The target is a bacterial low molecular weight phosphatase family protein.

Target sequence: MNILFMCVANSARSQMAEGLARHLGANKVSVWSAGSAPTQVRPEATHVLGELGIDISTHSSKTIEAIPQEQIDTVITLCAEEVCPWFPGDPVRLHWPLTDPAKPESVPWEERLTAFRDCRDLLAEKIQAYLDQI

Starting nanobody, numbered sequentially along the chain: EVQLVESGGGTVQPGGSLRLSCEVSGTDVRIFRSGWDRQAPGKQRELVATISAGGNTRYADSVKGRFAISRDKDKNTVYLEMNNLKPEDTAVYYCDVLSYNFSPRRLTHSWGQGTQVTVSS

This is the structural model for those sequences.
């Protein structure tokens, strides 16, 4: 099963989801992520997945042009208040709305990590429940 | 390795109060979601309260307004304040911390040995 996680920036939610799903479902699924307006992987995302022993240092923020679009079976969108990007074709479409954990760089590092930890834990639970059903 | 030690249980009359404590080692209560479950005799274990890494709290409907979960980050300890206790609150109470295992690669809950709470007249 080939899963694509999408958000707008592909910097936080979809990056953590890719890392979590690839790790938890290593022999069940192949996983990608993309965004409609990619930026850079947030260091908070790398840090909080590192707390679980999951290394995403090789991840990049990218558009759907950088992934094997024709192979995607399921698209999972993670936007809560933003307009989620559209993925073409006829994949299975799921929507898991999650608040963007990204905060301005003026916010103290520990407060930024706390937001990412909460998002990470919600994602991990949803992903594990999803993987248990398939 | 995550280890949890619950304390503070006991016997009280209806309307009484207790404070449960859970000392956590092997992980940091700031990093992972923690909470309290309970299991009454002959019943399934049920979630009582949770506190997220960010400090957001959630409660079972049966205890909302009577119980309060909190933590002390400096002592790595999770608390449950239980007020206006009722006979139906009688159960073994377990501290519950979300943890990640590498073999198998899975999120799991770690629990302590539990502490007995008995509400009887």
């Amino acid at each position: 099963m080939n899963i694509l996680f999408m958000c707008v920036a592909n910097s936080a939610r979809s990056q953590m989801a890719e890392g979590l799903a690839r790790h938890l479902g290593a022999n069940k699924v192949s996983v990608w992520s993309a965004g409609s307006a990619p930026t850079q992987v947030r260091p908070e995302a790398t840090h909080v997945l590192g707390e679980l022993g999951i290394d995403i240092s090789t991840h990049s923020s990218k558009t759907i042009e950088a992934i094997p679009q024709e192979q995607i079976d399921t698209v999972i969108t993670l936007c809560a208040e933003e307009v989620c990007p559209w993925f073409p074709g006829d994949p299975v479409r799921l929507h898991w709305p999650l608040t963007d954990p990204a905060k301005p760089e003026s916010v103290p590092w520990e407060e930024r990590l706390t937001a990412f930890r909460d998002c990470r834990d919600l994602l991990a639970e949803k992903i594990q429940a999803y993987l248990d059903q398939i | 390795e995550v280890q949890l030690v619950e304390s503070g249980g006991g016997t009280v009359q209806p309307g009484g109060s207790l404070r449960l404590s859970c000392e956590v080692s092997g992980t940091d209560v700031r990093i992972f979601r923690s909470g309290w479950d309970r299991q009454a005799p002959g019943k399934q274990r049920e979630l009582v309260a949770t506190i997220s890494a960010g400090g957001n709290t959630r409660y079972a409907d049966s205890v909302k307004g009577r119980f309060a979960i909190s933590r002390d980050k400096d002592k790595n300890t999770v608390y449950l304040e239980m007020n206006n206790l009722k006979p139906e609150d009688t159960a073994v109470y377990y501290c519950d911390v979300l943890s990640y295992n590498f073999s198998p690669r899975r999120l799991t809950h770690s629990w302590g040995q539990g502490t007995q709470v008995t509400v009887s007249s």

All structures and effects on binding here come from a structure prediction model and are plausible estimates, not measurements.

The first variant carries V29I in the binder's CDR1, and predicted binding is reduced. V29 has no steady contact with the target and the variant cannot be placed confidently, so the contacts do not explain the loss. The starting design remains the incumbent, the best design so far and the basis for the next variant.

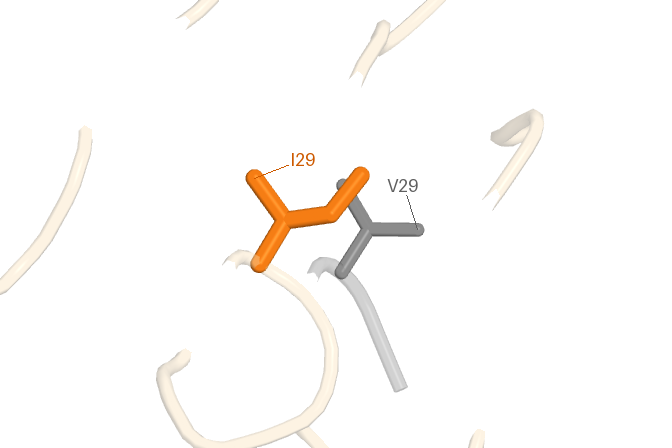
V29I has no target residue near enough to draw; close-ups show the old side chain in gray, the new one in orange and target residues in blue. Each close-up shows one of several predicted models, with close polar atoms joined by dashes; the text follows the consensus of the predictions, so the two can differ.

With F102R in CDR3, predicted affinity decreases. The phenylalanine rests against target L52 and G53, while the arginine variant has no reliable binding geometry. A leucine and a glycine probably suit a flat, nonpolar ring better than a flexible, charged side chain.

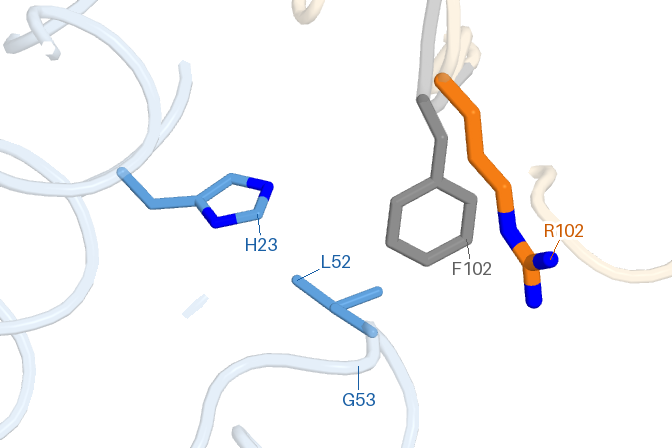
F102R beside target H23, L52 and G53.

The CDR2 substitution S52Y lowers predicted affinity. The binder's serine only grazes target D118, and the modelled complex with tyrosine is uncertain. There may be too little room here for a large ring.

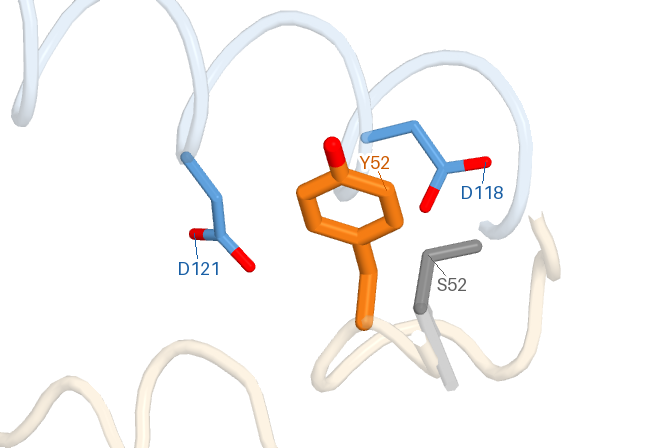
S52Y with target D118 and D121.

F32Y adds a hydroxyl to a CDR1 ring, and predicted binding is reduced. F32 lies against target L52, but the tyrosine's contacts cannot be assigned with confidence. Burying a polar group beside a leucine could cost it its water without supplying a good hydrogen-bond partner.

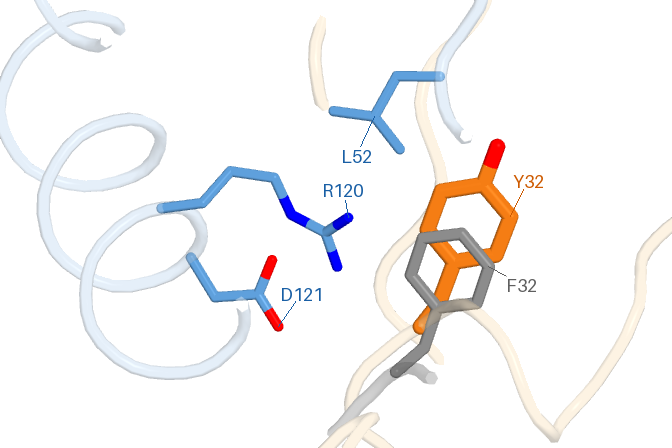
F32Y near target L52, R120 and D121.

Predicted affinity is far lower with R106I in CDR3. The arginine lies along target Q128 and forms a salt bridge with target D132. Isoleucine has neither the reach nor the charge for that bridge, a likely reason for the loss, although the variant's own placement is unresolved.

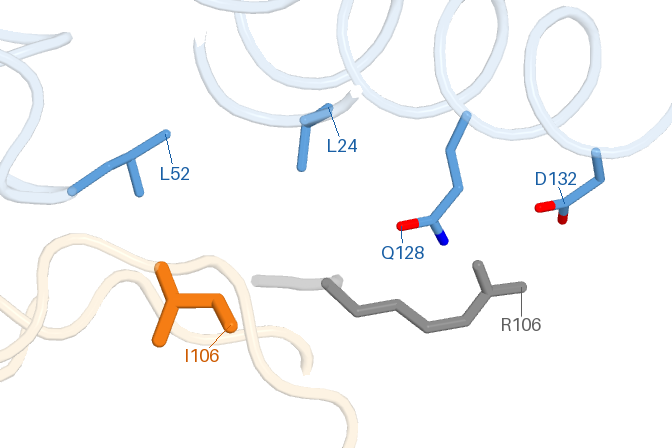
R106I laid onto the earlier design's pose, with target L24, L52, Q128 and D132.

At the neighboring position, R105S reduces predicted binding. R105 leans on target H23 and makes no salt bridge. The variant gives no dependable model of the complex, but serine is plausibly too short to cover the histidine ring.

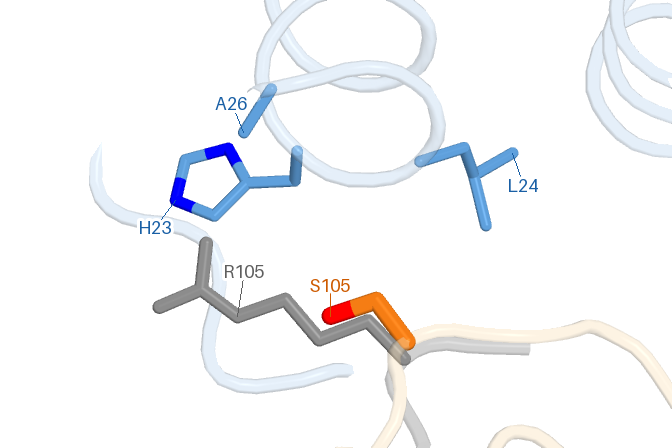
R105S with target H23, L24 and A26.

R105N puts an amide at the same site, and predicted affinity decreases. The position of this variant on the target is also uncertain. Both replacements are shorter than arginine and neutral, which suggests that its long chain and flat guanidinium group are useful against target H23.

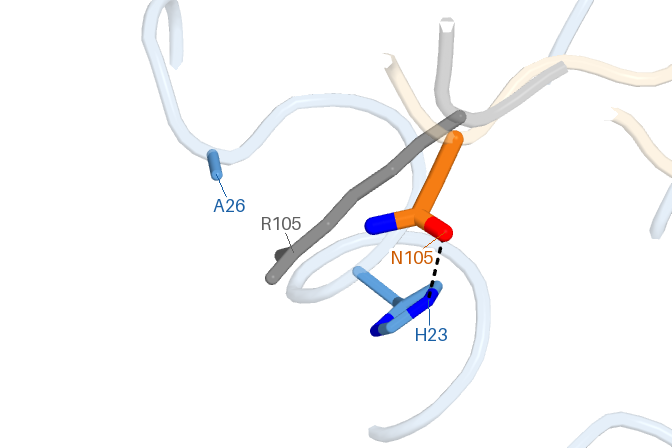
R105N beside target H23 and A26.

The R106T variant has lower predicted affinity than the incumbent. Threonine cannot reproduce the salt bridge to target D132. Its hydroxyl might suit the polar surroundings of target Q128 better than isoleucine does, but without a trustworthy pose that explanation for the smaller loss is tentative.

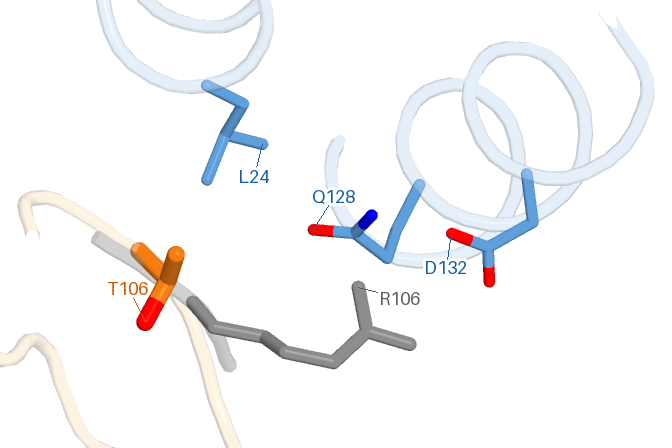
R106T with target L24, Q128 and D132.

R106D reverses the charge at this position, and predicted binding is greatly reduced. The new contacts are unclear, but an acid now replaces the base that pairs with target D132. Repulsion may therefore add to the loss of the bridge and of the packing along target Q128.

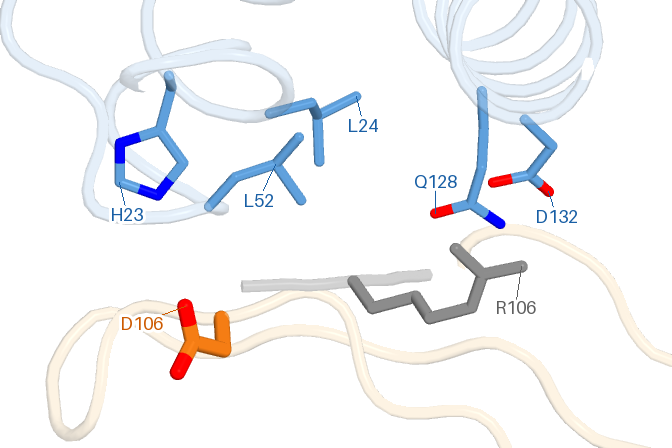
R106D laid onto the earlier design's pose, with target H23, L24, L52, Q128 and D132.

In CDR1, R33G decreases predicted affinity. R33 forms a salt bridge with target E125, which glycine cannot make, and the variant has no well-defined placement. The missing charge pair is the simplest explanation, though a more flexible loop could contribute.

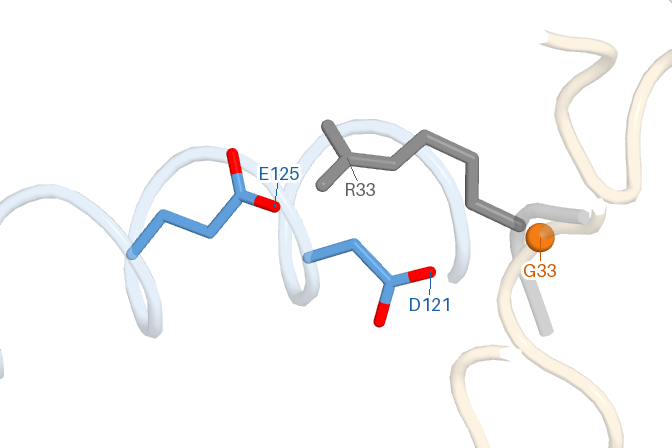
R33G laid onto the earlier design's pose, with target D121 and E125.

With F102W in CDR3, predicted binding is improved. Where phenylalanine contacts target L52 and G53, tryptophan contacts target H23 and G53. The larger ring seems to span this patch better while keeping the aromatic character that arginine lacks. This variant replaces the starting design as the incumbent.

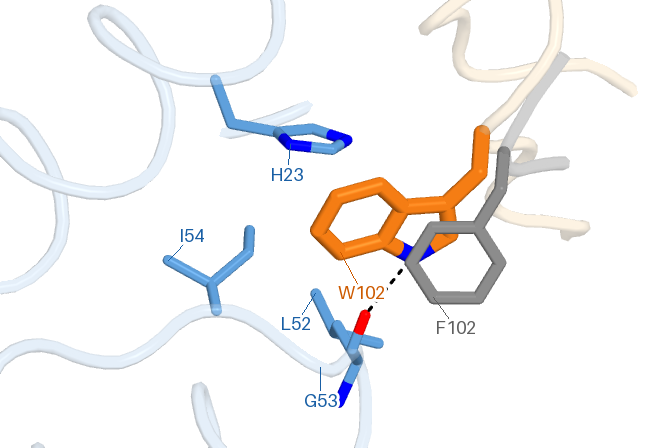
F102W among target H23, L52, G53 and I54.

Y100Q, also in CDR3, sharply lowers predicted affinity. In the incumbent, Y100 sits against target L52 and A124 and hydrogen-bonds to target D121. The variant cannot be positioned reliably. Glutamine can still form hydrogen bonds, but it probably cannot replace a rigid ring that both covers nonpolar surface and holds a hydroxyl in place.

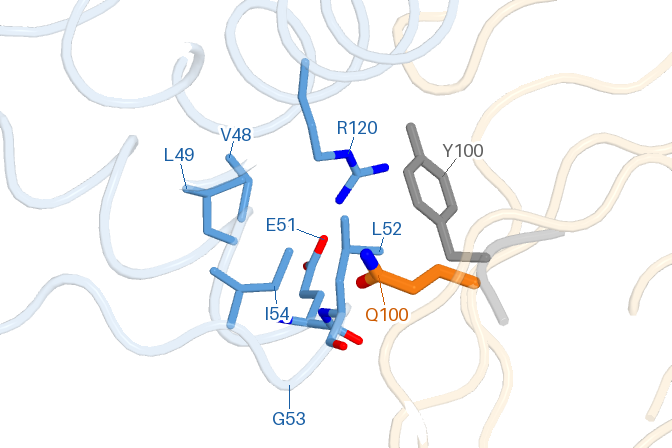
Y100Q laid onto the earlier design's pose, with target residues including E51, L52, G53 and R120.

L107V shortens a CDR3 side chain, and predicted affinity increases greatly. Leucine touches target A124 and E125, whereas valine touches A124 and Q128, and both make a backbone hydrogen bond to Q128. The compact, branched side chain may fit this target helix more closely. Contacts also shift elsewhere: binder R30 gains a salt bridge with target E51 but approaches the like charges of target R117 and R120. Binder I31 loses its backbone hydrogen bond to target R120, and binder A53 loses its contacts with target R117 and D118. The gain may thus reflect a wider reseating of the nanobody. The incumbent now carries F102W and L107V.

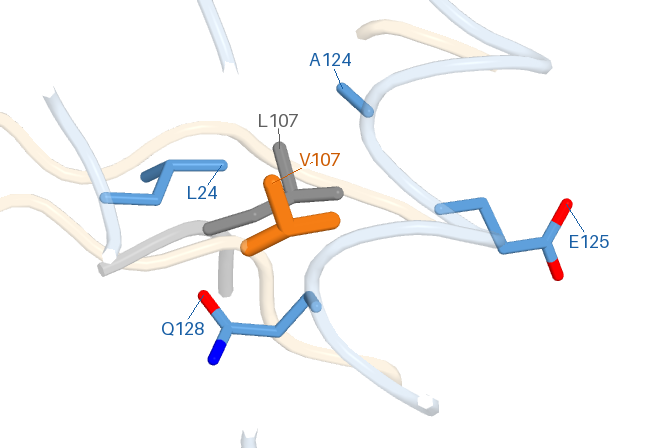
L107V with target L24, A124, E125 and Q128.

R106K keeps the positive charge, and predicted binding is reduced. Arginine's packing against target Q128 and bridge to D132 give way to glancing contacts with target L24, Q128 and D132. The bridge from binder R30 to target E51 also disappears. Charge alone appears insufficient at 106, where arginine's extra reach and broad guanidinium group probably matter.

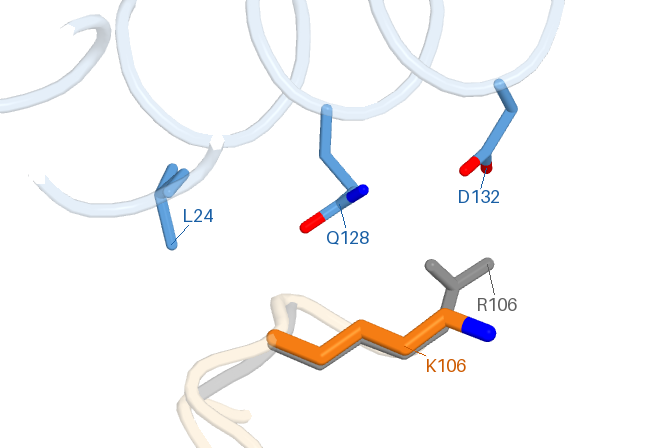
R106K near target L24, Q128 and D132.

Predicted affinity is lower with W102R. In this incumbent the tryptophan rests on target L52, while arginine instead hydrogen-bonds to that residue's backbone. In CDR1, R30 moves away from target E51, R117 and R120, I31 gains contacts with target R117 and R120, and F32 meets target R120. As with F102R, the result suggests that aromatic packing is worth more here than a polar contact.

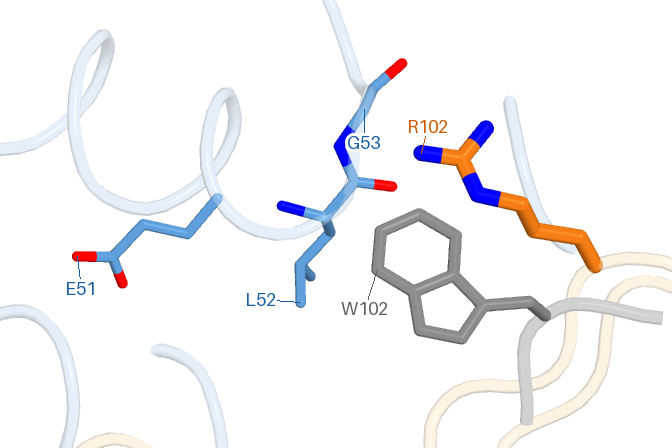
W102R beside target E51, L52 and G53.

G54S adds a small side chain in CDR2, and predicted affinity is higher. Glycine only brushes target T114 and D118. Serine sits against T114 and hydrogen-bonds to D118 through both its backbone and its hydroxyl, a good chemical match for a carboxylate. These gains apparently outweigh the loss of the binder's R30 bridge to target E51 and its R105 hydrogen bond to target H23. G54S joins the substitutions in the incumbent.

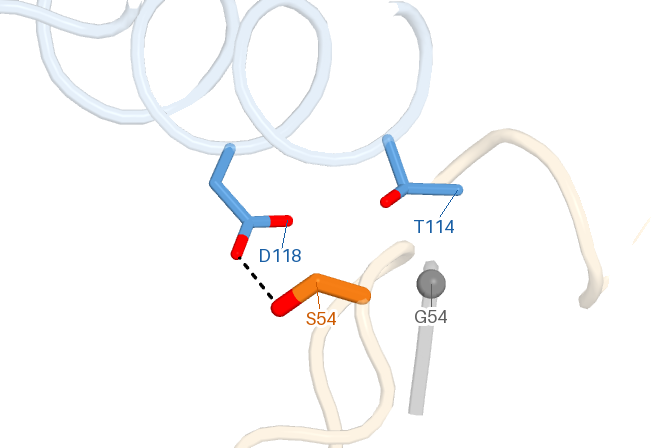
G54S with target T114 and D118.

The CDR1 substitution I31E greatly reduces predicted binding. The backbone hydrogen bond to target R120 survives, but the packing against target R117 is lost, and glutamate forms no salt bridge with either arginine. Elsewhere, binder R33 gains packing against target E125, while W102 loses contact with target G53. Despite its charge, R117 seems to serve here as a surface for a nonpolar side chain.

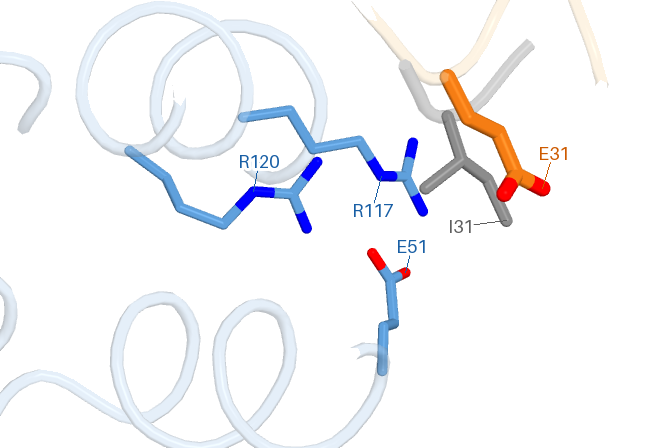
I31E near target E51, R117 and R120.

With S54Y in CDR2, predicted affinity decreases. Tyrosine contacts target T114 and R117 and hydrogen-bonds to target R120 and D121, but gives up serine's bonds to D118. Binder W102 also loses contact with target G53, and binder H109 loses its hydrogen bond to target E125. The bulky ring may gain its new partners at the expense of the overall fit, and the incumbent keeps serine.

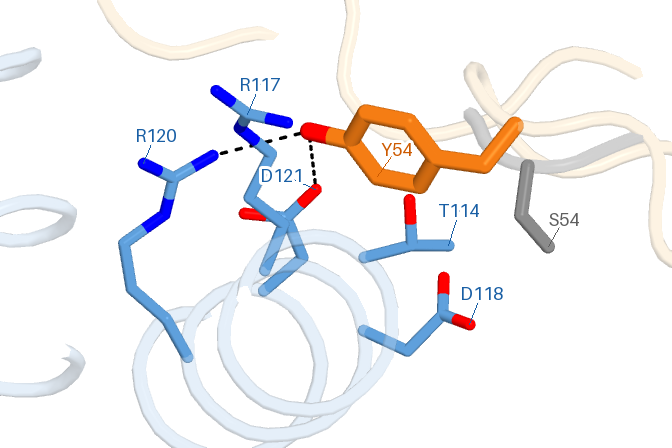
S54Y with the old binder laid onto the new pose, showing target T114, R117, D118, R120 and D121.

The best design overall combines G54S, F102W and L107V. Its interface is confidently modelled, and its predicted affinity is far higher than that of the starting design.

Final sequence: EVQLVESGGGTVQPGGSLRLSCEVSGTDVRIFRSGWDRQAPGKQRELVATISASGNTRYADSVKGRFAISRDKDKNTVYLEMNNLKPEDTAVYYCDVLSYNWSPRRVTHSWGQGTQVTVSS

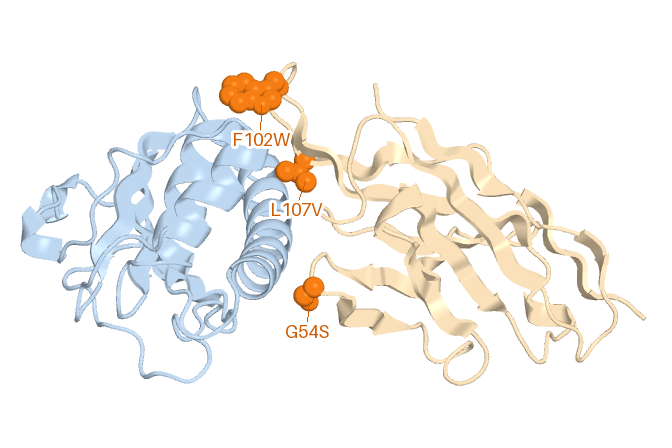
The whole final complex, with the target in pale blue, the binder in pale orange and the side chains that differ from the start as orange spheres.

The predictions favor a binder that follows the target's helical surface from T114 to D132 and gives its acidic residues partners. That means arginine at binder positions 33 and 106 for target E125 and D132, and tyrosine at 100 to bond with target D121 while covering L52 and A124. It also means a small hydrogen-bond donor at 54, where serine joins binder S52 and the A53 backbone around target D118.

Around these polar contacts, the predictions favor closely fitted packing: isoleucine at 31 against target R117, phenylalanine at 32 against target L52, and a compact valine at 107 among target L24, A124 and Q128. A broad aromatic ring at 102 suits target H23 and G53, and arginine at 105 also covers H23. The changes to avoid are acids at 31 or 106, tyrosine at 32, 52 or 54, loss of the rings at 100 or 102, and shorter replacements for the arginines at 33, 105 and 106. Even the conservative substitutions R106K and V29I lower predicted affinity.